Client: The target is an NTPase from Spirochaetales, with this sequence: MVAARDGGKTTRLKQLIEQAQHAGLKVSGVIALANPEKTWYRLKDLSSTESRLALSSQINLGTERIGRFSISSDVFAWANALIEQSMATTELIVFDEIGKLELQGGGLAPSFRKALDETSCNILASVRDEHVEAVLKCFAIDASHLSIVKVEKEE

The starting minibinder is: MKIVRMNLKNSSGKKYILQFVYDEETGLLYVQLVESLEEAEAKAETLDSSPDTFVFDPDEPEIIGPKER

This is the structural model for those sequences.
Amino acid sequence: MVAARDGGKTTRLKQLIEQAQHAGLKVSGVIALANPEKTWYRLKDLSSTESRLALSSQINLGTERIGRFSISSDVFAWANALIEQSMATTELIVFDEIGKLELQGGGLAPSFRKALDETSCNILASVRDEHVEAVLKCFAIDASHLSIVKVEKEE
Amino acid sequence: MKIVRMNLKNSSGKKYILQFVYDEETGLLYVQLVESLEEAEAKAETLDSSPDTFVFDPDEPEIIGPKER
């Protein structure tokens, strides 16, 4: 079994989710899938077979950007809507890569905030170690009820 | 040792525990889906490394994995 900083976390998360779904657990949320060259990212809907192109360094997806990537606000709106619609019926909500976009109020921040504030669902969020403190503060997460598991190390 | 457990239930009402075990001495994270608290406790004591247990070592980078961005 091989683990990697950042990149290996999504693979482990994907395997875990597949095991949970195999057991018949209702899982909602999205994971971020990239090509090997990291020139694009797609958001995969965990409750279906759909994925949509969310970030690209090669194609203009709109006016919003993060680093070298153009961002599709429509795809994030789609992802937020899927999560928000499923919250009442799901056992586990997964948020892959809560980070810079969400700290700025974009990305998955709308659905992440609603899930934290309005549901009793189990929430599994992957967060880079460097962003953990900022995420806890930004979303006012009560440490006494925290189930966040640190799964990456920063250089 | 830090242990986090999530109680989950499938559509037929069958109960599962998703267990995260962080070994502070080695830095390894073990993730297991089990069917009872008794199984969860037994697995936490042995830190089973079978193929059905996902082990994450944050100190071993994946060669093919992306560098941070």

Where do they meet?

Consultant: The structures and binding outcomes here are all computational estimates, and none has been measured. The binder lays its strands across a largely nonpolar surface. Binder Leu18, Val31, Phe54 and Phe56 meet the target helix carrying Arg12, Leu16 and Gln19. Binder Leu8, Asn10, Tyr16 and Leu33 gather around target Leu25 in the following loop, while binder Met6 and Phe20 reach a target strand at Asn122 and Leu124. Each variant is compared with the working design, meaning the best so far.

Client: Binder Phe20 lies against target Leu124 and Val149, and Phe54 against target Gln15, Leu16 and Gln19. Binder Val55 touches target Met1 and makes a backbone hydrogen bond to Arg12. How would you describe the impact of Phe20→Val, Phe54→Gln and Val55→Leu on binding?

Consultant: Negative, most likely, and no reliable bound arrangement emerges. Losing both aromatic rings probably strips away nonpolar packing, though the three effects cannot be separated.

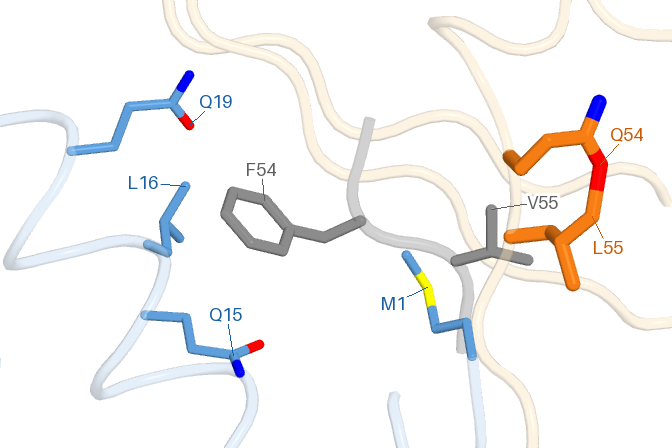
Phe54→Gln and Val55→Leu are overlaid on the earlier pose, with old side chains gray, new ones orange, and target Met1, Gln15, Leu16 and Gln19 blue. Each close-up shows one of several predicted models, with close polar atoms joined by dashes; some don't hold up in repeat predictions, and the text doesn't count them.

Client: Binder Val31 rests on target Leu16, and Asp52 grazes target Gln19. Might the Val31→Arg, Asp52→His variant be expected to bind more poorly?

Consultant: Yes, poorer binding is expected, and its placement is uncertain. A long, charged arginine seems ill suited to a leucine surface, but the histidine may contribute too.

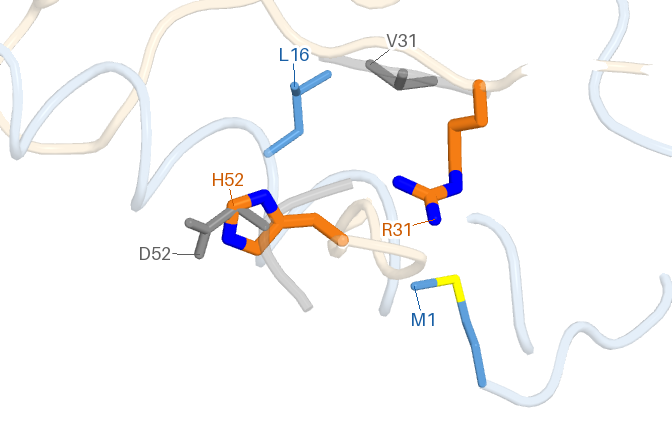
Val31→Arg and Asp52→His are overlaid near target Met1 and Leu16.

Client: Leu8, on the binder's first strand, nestles among target Leu25, Glu91 and Asn122. Is Leu8→Thr an upgrade over the working design?

Consultant: No, it's a predicted downgrade, with no dependable pose. Threonine is shorter and more polar, so it probably cannot fill the space beside target Leu25.

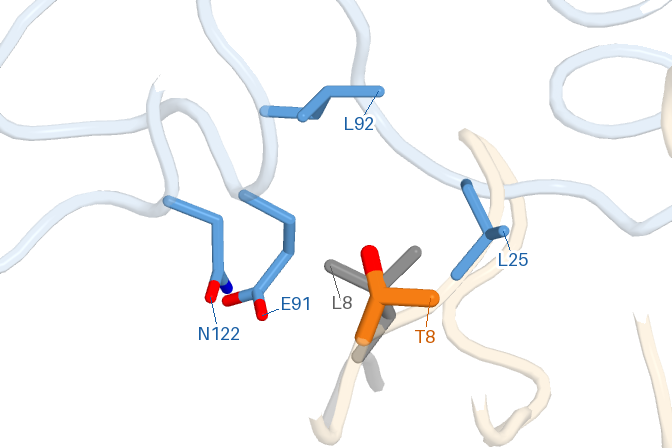
Leu8→Thr is overlaid near target Leu25, Glu91 and Asn122.

Client: Would Leu8→His at that same spot be a step backward, if paired with Phe54→Ile, replacing the ring over target Gln15, Leu16 and Gln19?

Consultant: Yes, predicted binding worsens, and the contacts are unresolved. Histidine, like threonine, brings polarity to a position that seems to prefer leucine, although this pairing isolates neither substitution.

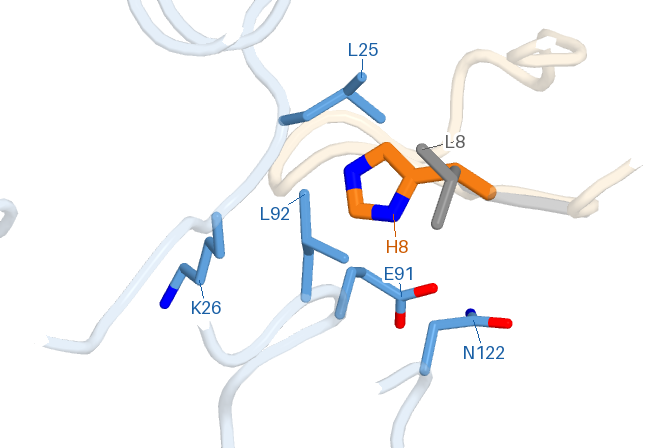
Leu8→His is overlaid near target Leu25, Glu91 and Asn122.

Client: Binder Phe20 and Leu29 both touch target Val149, and Phe20 also meets target Leu124. Summarise the binding consequence of Phe20→Trp with Leu29→Val.

Consultant: Reduced binding is predicted, without a trustworthy pose. The larger tryptophan may crowd the interface, or the shorter valine may leave a gap.

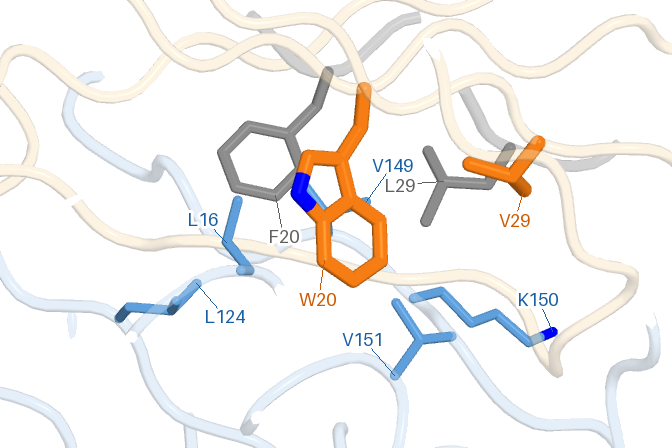
Phe20→Trp and Leu29→Val are overlaid near target Leu16, Leu124 and Val149.

Client: Asp57, in a binder loop, only brushes target Ala3. What does Asp57→Thr do to affinity?

Consultant: It raises the predicted affinity, so Thr57 enters the working design. Threonine makes no lasting target contact, so the contacts don't explain the gain. Removing a charge or altering the loop's shape might matter.

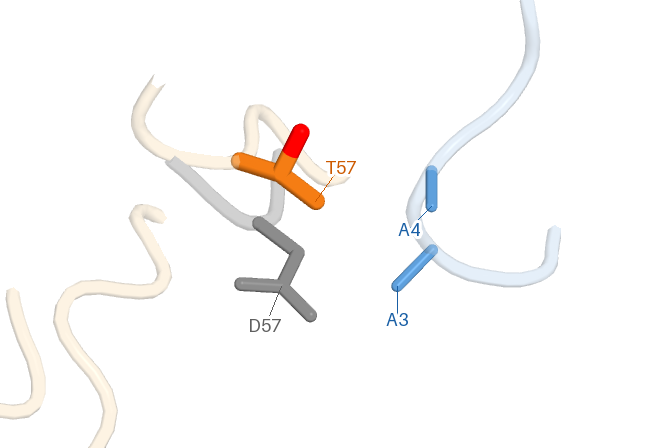
Asp57→Thr is shown with target Ala3 and Ala4.

Client: Val55, on the binder's fourth strand, now leans on target Ala3. How would you describe the impact of Val55→Tyr?

Consultant: Negative, most likely. The variant cannot be placed with confidence, but a bulky phenol ring may be hard to accommodate where compact valine fits.

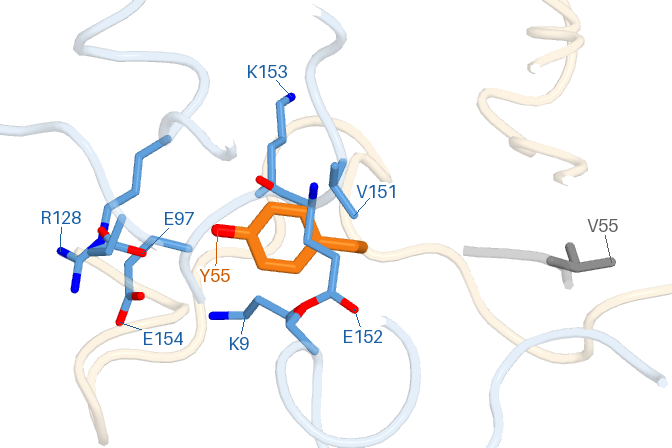
Val55→Tyr is overlaid near target Lys9, Glu97, Arg128 and Val151.

Client: Binder Asn7 hydrogen-bonds through its backbone to target Asn122. Might Asn7→Leu bind more poorly?

Consultant: No; predicted binding is similar, and Asn7 stays. The binder shifts, leaving leucine in only glancing contact with target Asn122. Since the original bond uses the backbone, the side chain's identity may matter little.

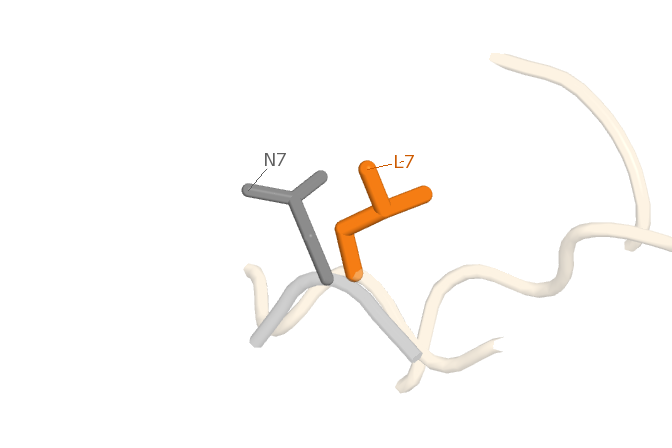
Asn7→Leu is shown with no target residue close enough to draw.

Client: Leu33, on the binder's third strand, sits against target Gln19 and Leu25. Is Leu33→His an upgrade?

Consultant: No, it's a large predicted downgrade, with no convincing pose. As at binder position 8, the likely cost is putting a polar group beside target Leu25, where it may lose water without finding a hydrogen-bond partner.

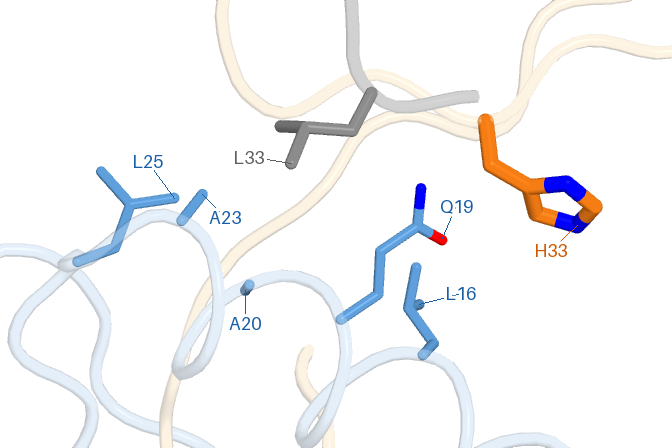
Leu33→His is overlaid near target Leu16, Gln19, Ala23 and Leu25.

Client: In the working design, binder Leu29 contacts target Val151. Would Leu29→Tyr be a step backward?

Consultant: Yes, modelled binding worsens. Tyrosine reaches both target Val149 and Val151, the binder shifts, and its Leu18 gains contact with target Leu16. Those added contacts don't explain the loss; perhaps making room for the ring compromises the overall fit.

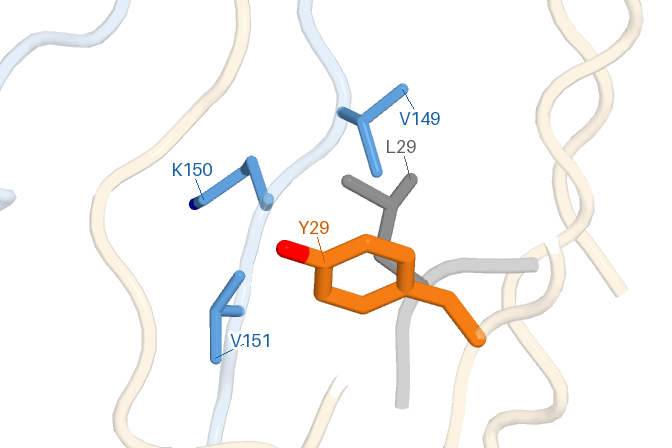
Leu29→Tyr is shown with target Val149, Lys150 and Val151.

Client: Phe56, on the binder's fourth strand, fits against target Arg12, Leu13 and Val151. Summarise the binding consequence of Phe56→Ile.

Consultant: Sharply reduced binding is expected, and the pose is uncertain. Isoleucine is still nonpolar, so shape probably matters: a branched chain may not reproduce a flat ring's fit along arginine and leucine.

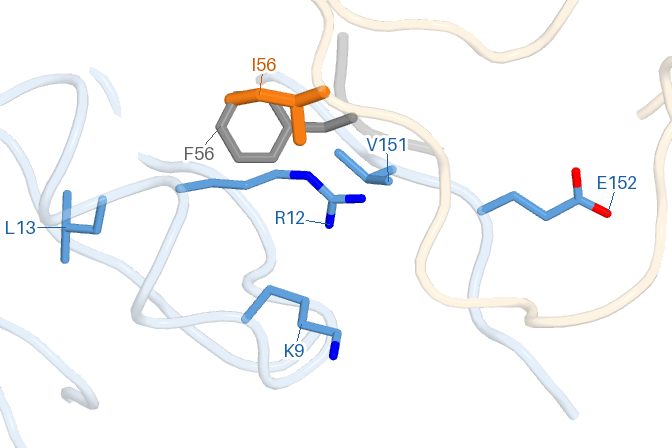
Phe56→Ile is shown with target Lys9, Arg12, Leu13 and Val151.

Client: Binder Met6 lies along target Asn122 and Leu124, while the binder's loop residue Pro61 has no consistent partner. What do Met6→Ser and Pro61→Tyr do to affinity?

Consultant: They lower the computed affinity greatly, leaving no reliable pose. Serine may give up methionine's nonpolar reach, and losing proline may loosen the loop. Either or both could be responsible.

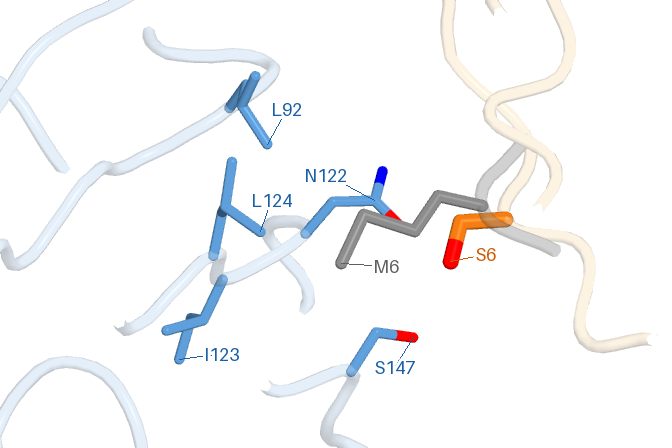
Met6→Ser is shown with target Leu92, Asn122 and Leu124.

Client: Back at binder Phe56, against target Arg12, Leu13 and Val151, might Phe56→Tyr be expected to bind more poorly?

Consultant: Yes, poorer binding is expected, again with uncertain placement. The ring survives, so I infer that the added hydroxyl is too bulky or too polar here.

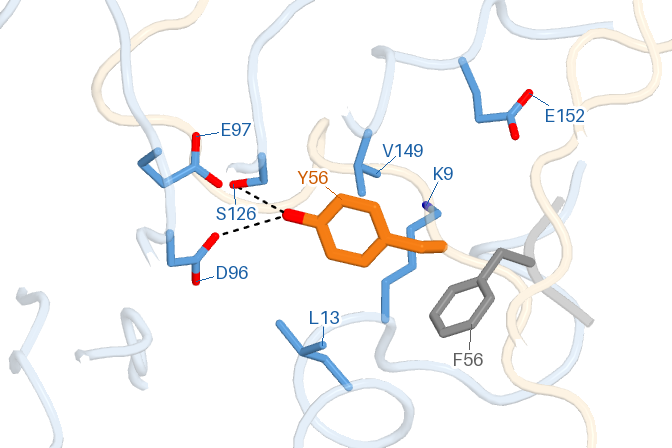
Phe56→Tyr is shown with target Lys9, Leu13, Asp96 and Glu97.

Client: Binder Asn10 hydrogen-bonds to the backbone of target Ala23 and touches Gly24 and Leu25. Is Asn10→Asp an upgrade?

Consultant: No, it's a steep downgrade in the predictions, with no settled pose. Asparagine's amide can donate a hydrogen bond to a carbonyl exposed at the end of a helix. Aspartate is nearly the same size but cannot, and its negative charge is probably unwelcome there.

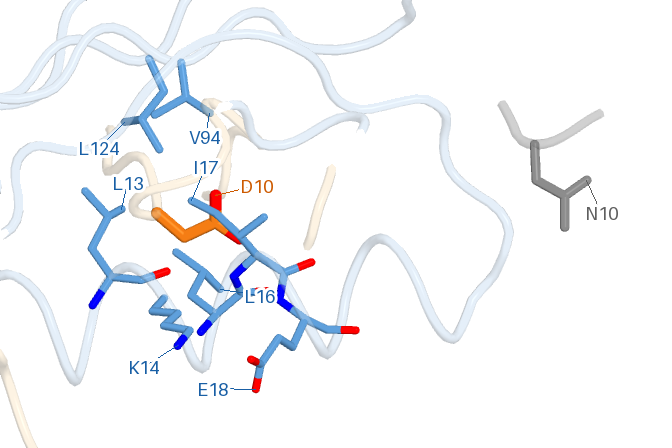
Asn10→Asp is overlaid on the earlier pose, with target Leu13, Leu16, Ile17 and Leu124 drawn.

Client: Would Phe56→Asp, replacing the ring beside target Arg12, Leu13 and Val151, be a step backward?

Consultant: Yes, binding is predicted to worsen, and no clear arrangement emerges. Any attraction to target Arg12 apparently fails to replace the ring's packing. All three replacements point to a specific fit for phenylalanine, though the contacts don't explain why isoleucine fares worst.

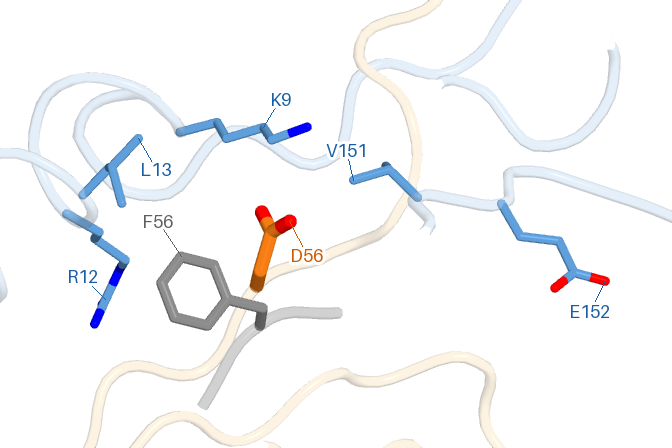
Phe56→Asp is shown with target Lys9, Arg12, Leu13 and Val151.

Client: Glu62 and Ile64, on the binder's fifth strand, have no stable contact with the target. Summarise the binding consequence of Glu62→Leu with Ile64→Ala.

Consultant: Greatly enhanced binding is predicted, and both join the working design. The binder repositions, with Leu62 against target Leu124 and Ser126, and Ala64 skimming target Ile123, Ser147 and Ile148. Binder Pro61 gains a backbone-to-backbone hydrogen bond with target Val127 and touches Asp129. Binder Phe56 reaches target Lys9, while Phe54 loses target Gln19. Trading a charge for leucine and trimming a nearby side chain plausibly lets this strand settle alongside the target's, but the credit belongs to the pair.

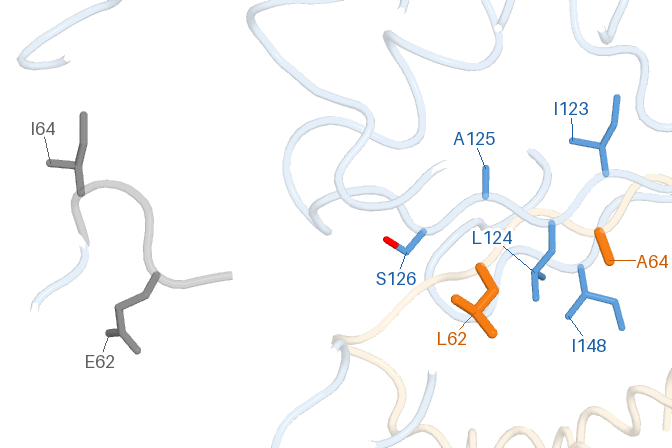
Glu62→Leu and Ile64→Ala are shown with target Ile123, Leu124, Ser126 and Ile148, the old binder overlaid on the new pose.

Client: So binder Leu62 now meets target Leu124 and Ser126, and Ala64 skims target Ile123, Ser147 and Ile148. Binder Ser49, in a loop, has no regular partner. What do Ser49→Glu, Leu62→Phe and Ala64→Gly do to affinity?

Consultant: They lower the predicted affinity, so none is kept. Glu49 remains unengaged, Phe62 spreads over target Lys9, Leu13, Leu124, Ala125 and Ser126, and Gly64 grazes target Ile123 and Leu146. Binder Ile63 gains target Val135 and Leu136, but binder Lys67 loses its packing and backbone hydrogen bond with target Asn122. That loss, or glycine's flexibility within a strand, may outweigh the ring's wider reach.

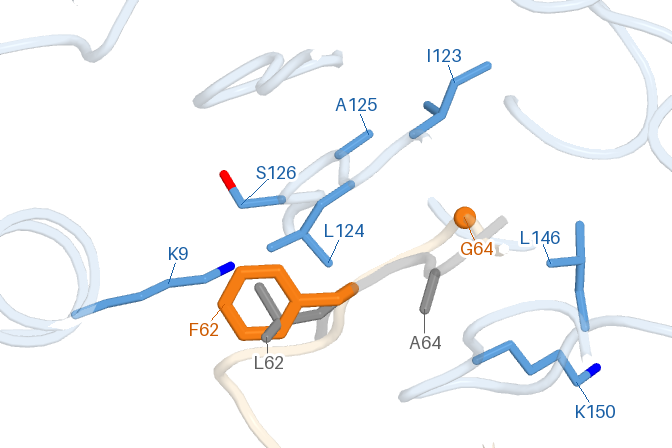
Leu62→Phe and Ala64→Gly are shown with target Lys9, Ile123, Leu124, Ser126 and Leu146.

Client: Binder Phe54 rests on target Gln15 and Leu16, Thr57 has no lasting contact, and Gly65 pairs backbone to backbone with target Ile123. How would you describe the impact of Phe54→Ile, Thr57→Gly and Gly65→Val?

Consultant: Positive, most likely, and all three are carried forward. Ile54 keeps the ring's partners and adds target Arg12, while Gly57 remains free. Val65 preserves the backbone pairing and adds packing against target Leu116. As the pose adjusts, binder Tyr22 meets target Ile148, Phe56 meets target Leu13, and Asp52 makes a backbone hydrogen bond to target Gln19. Packing is lost between binder Leu33 and target Gln19, and between binder Lys67 and target Asn122. Valine and isoleucine both suit strands and nonpolar surfaces, which may help, but no substitution is isolated. Phe54→Ile also appears in the poorer variant with Leu8→His.

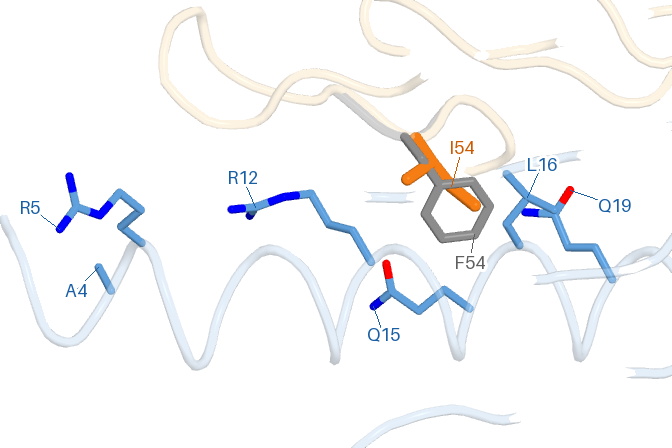
Phe54→Ile is shown with target Arg12, Gln15, Leu16 and Gln19.

Client: Given that backbone bond from the binder's loop residue Asp52 to target Gln19, might Asp52→Leu bind more poorly?

Consultant: No; binding is expected to be similar, and Asp52 stays. Leucine keeps the bond, which probably explains the tolerance. Binder Tyr22 gains contact with target Val149 and a hydrogen bond to the backbone of target Lys150, without evident benefit.

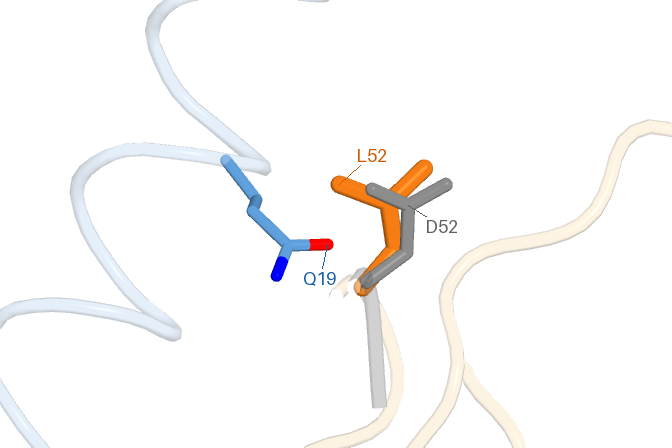
Asp52→Leu is shown with target Gln19.

Client: Which design comes out best overall?

Consultant: The one carrying Phe54→Ile, Asp57→Gly, Glu62→Leu, Ile64→Ala and Gly65→Val relative to the start. It is predicted to bind far better, with a confidently modelled interface. Its sequence is: MKIVRMNLKNSSGKKYILQFVYDEETGLLYVQLVESLEEAEAKAETLDSSPDTIVFGPDEPLIAVPKER

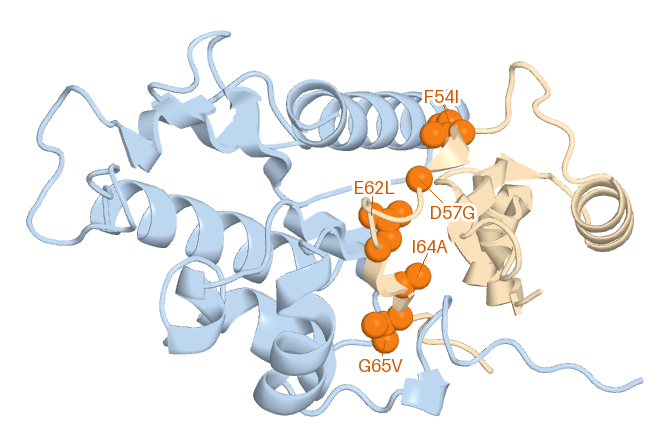
The whole final complex shows the target in pale blue and the binder in pale orange, with side chains that differ from the start as orange spheres.

Client: What does this target want from a binder?

Consultant: The predictions favor a close fit in three regions. Around target Leu25, they favor nonpolar leucines at binder positions 8 and 33, plus the neutral amide of Asn10 bonding to the backbone of target Ala23. Along the target helix from Lys9 to Leu16, they favor phenylalanine at binder position 56, accompanied by nonpolar Val31 and Ile54.

Along the target stretch from Asn122 to Val127, they favor backbone pairing through binder Pro61, Ile63 and Val65, with nonpolar packing from Met6, Phe20 and Leu62 and a small alanine at 64. The side-chain preferences in that region, and at 31 and 54, are less certain because they rest on combined substitutions or modelled contacts alone. Binder positions 7 and 52, which bond through the backbone, tolerate leucine.

The predictions argue against polar or charged replacements for the nonpolar contacts, aspartate at binder position 10, replacing Phe56, and tyrosine at 29 or 55. They also warn against choosing a larger side chain simply because it touches more of the target.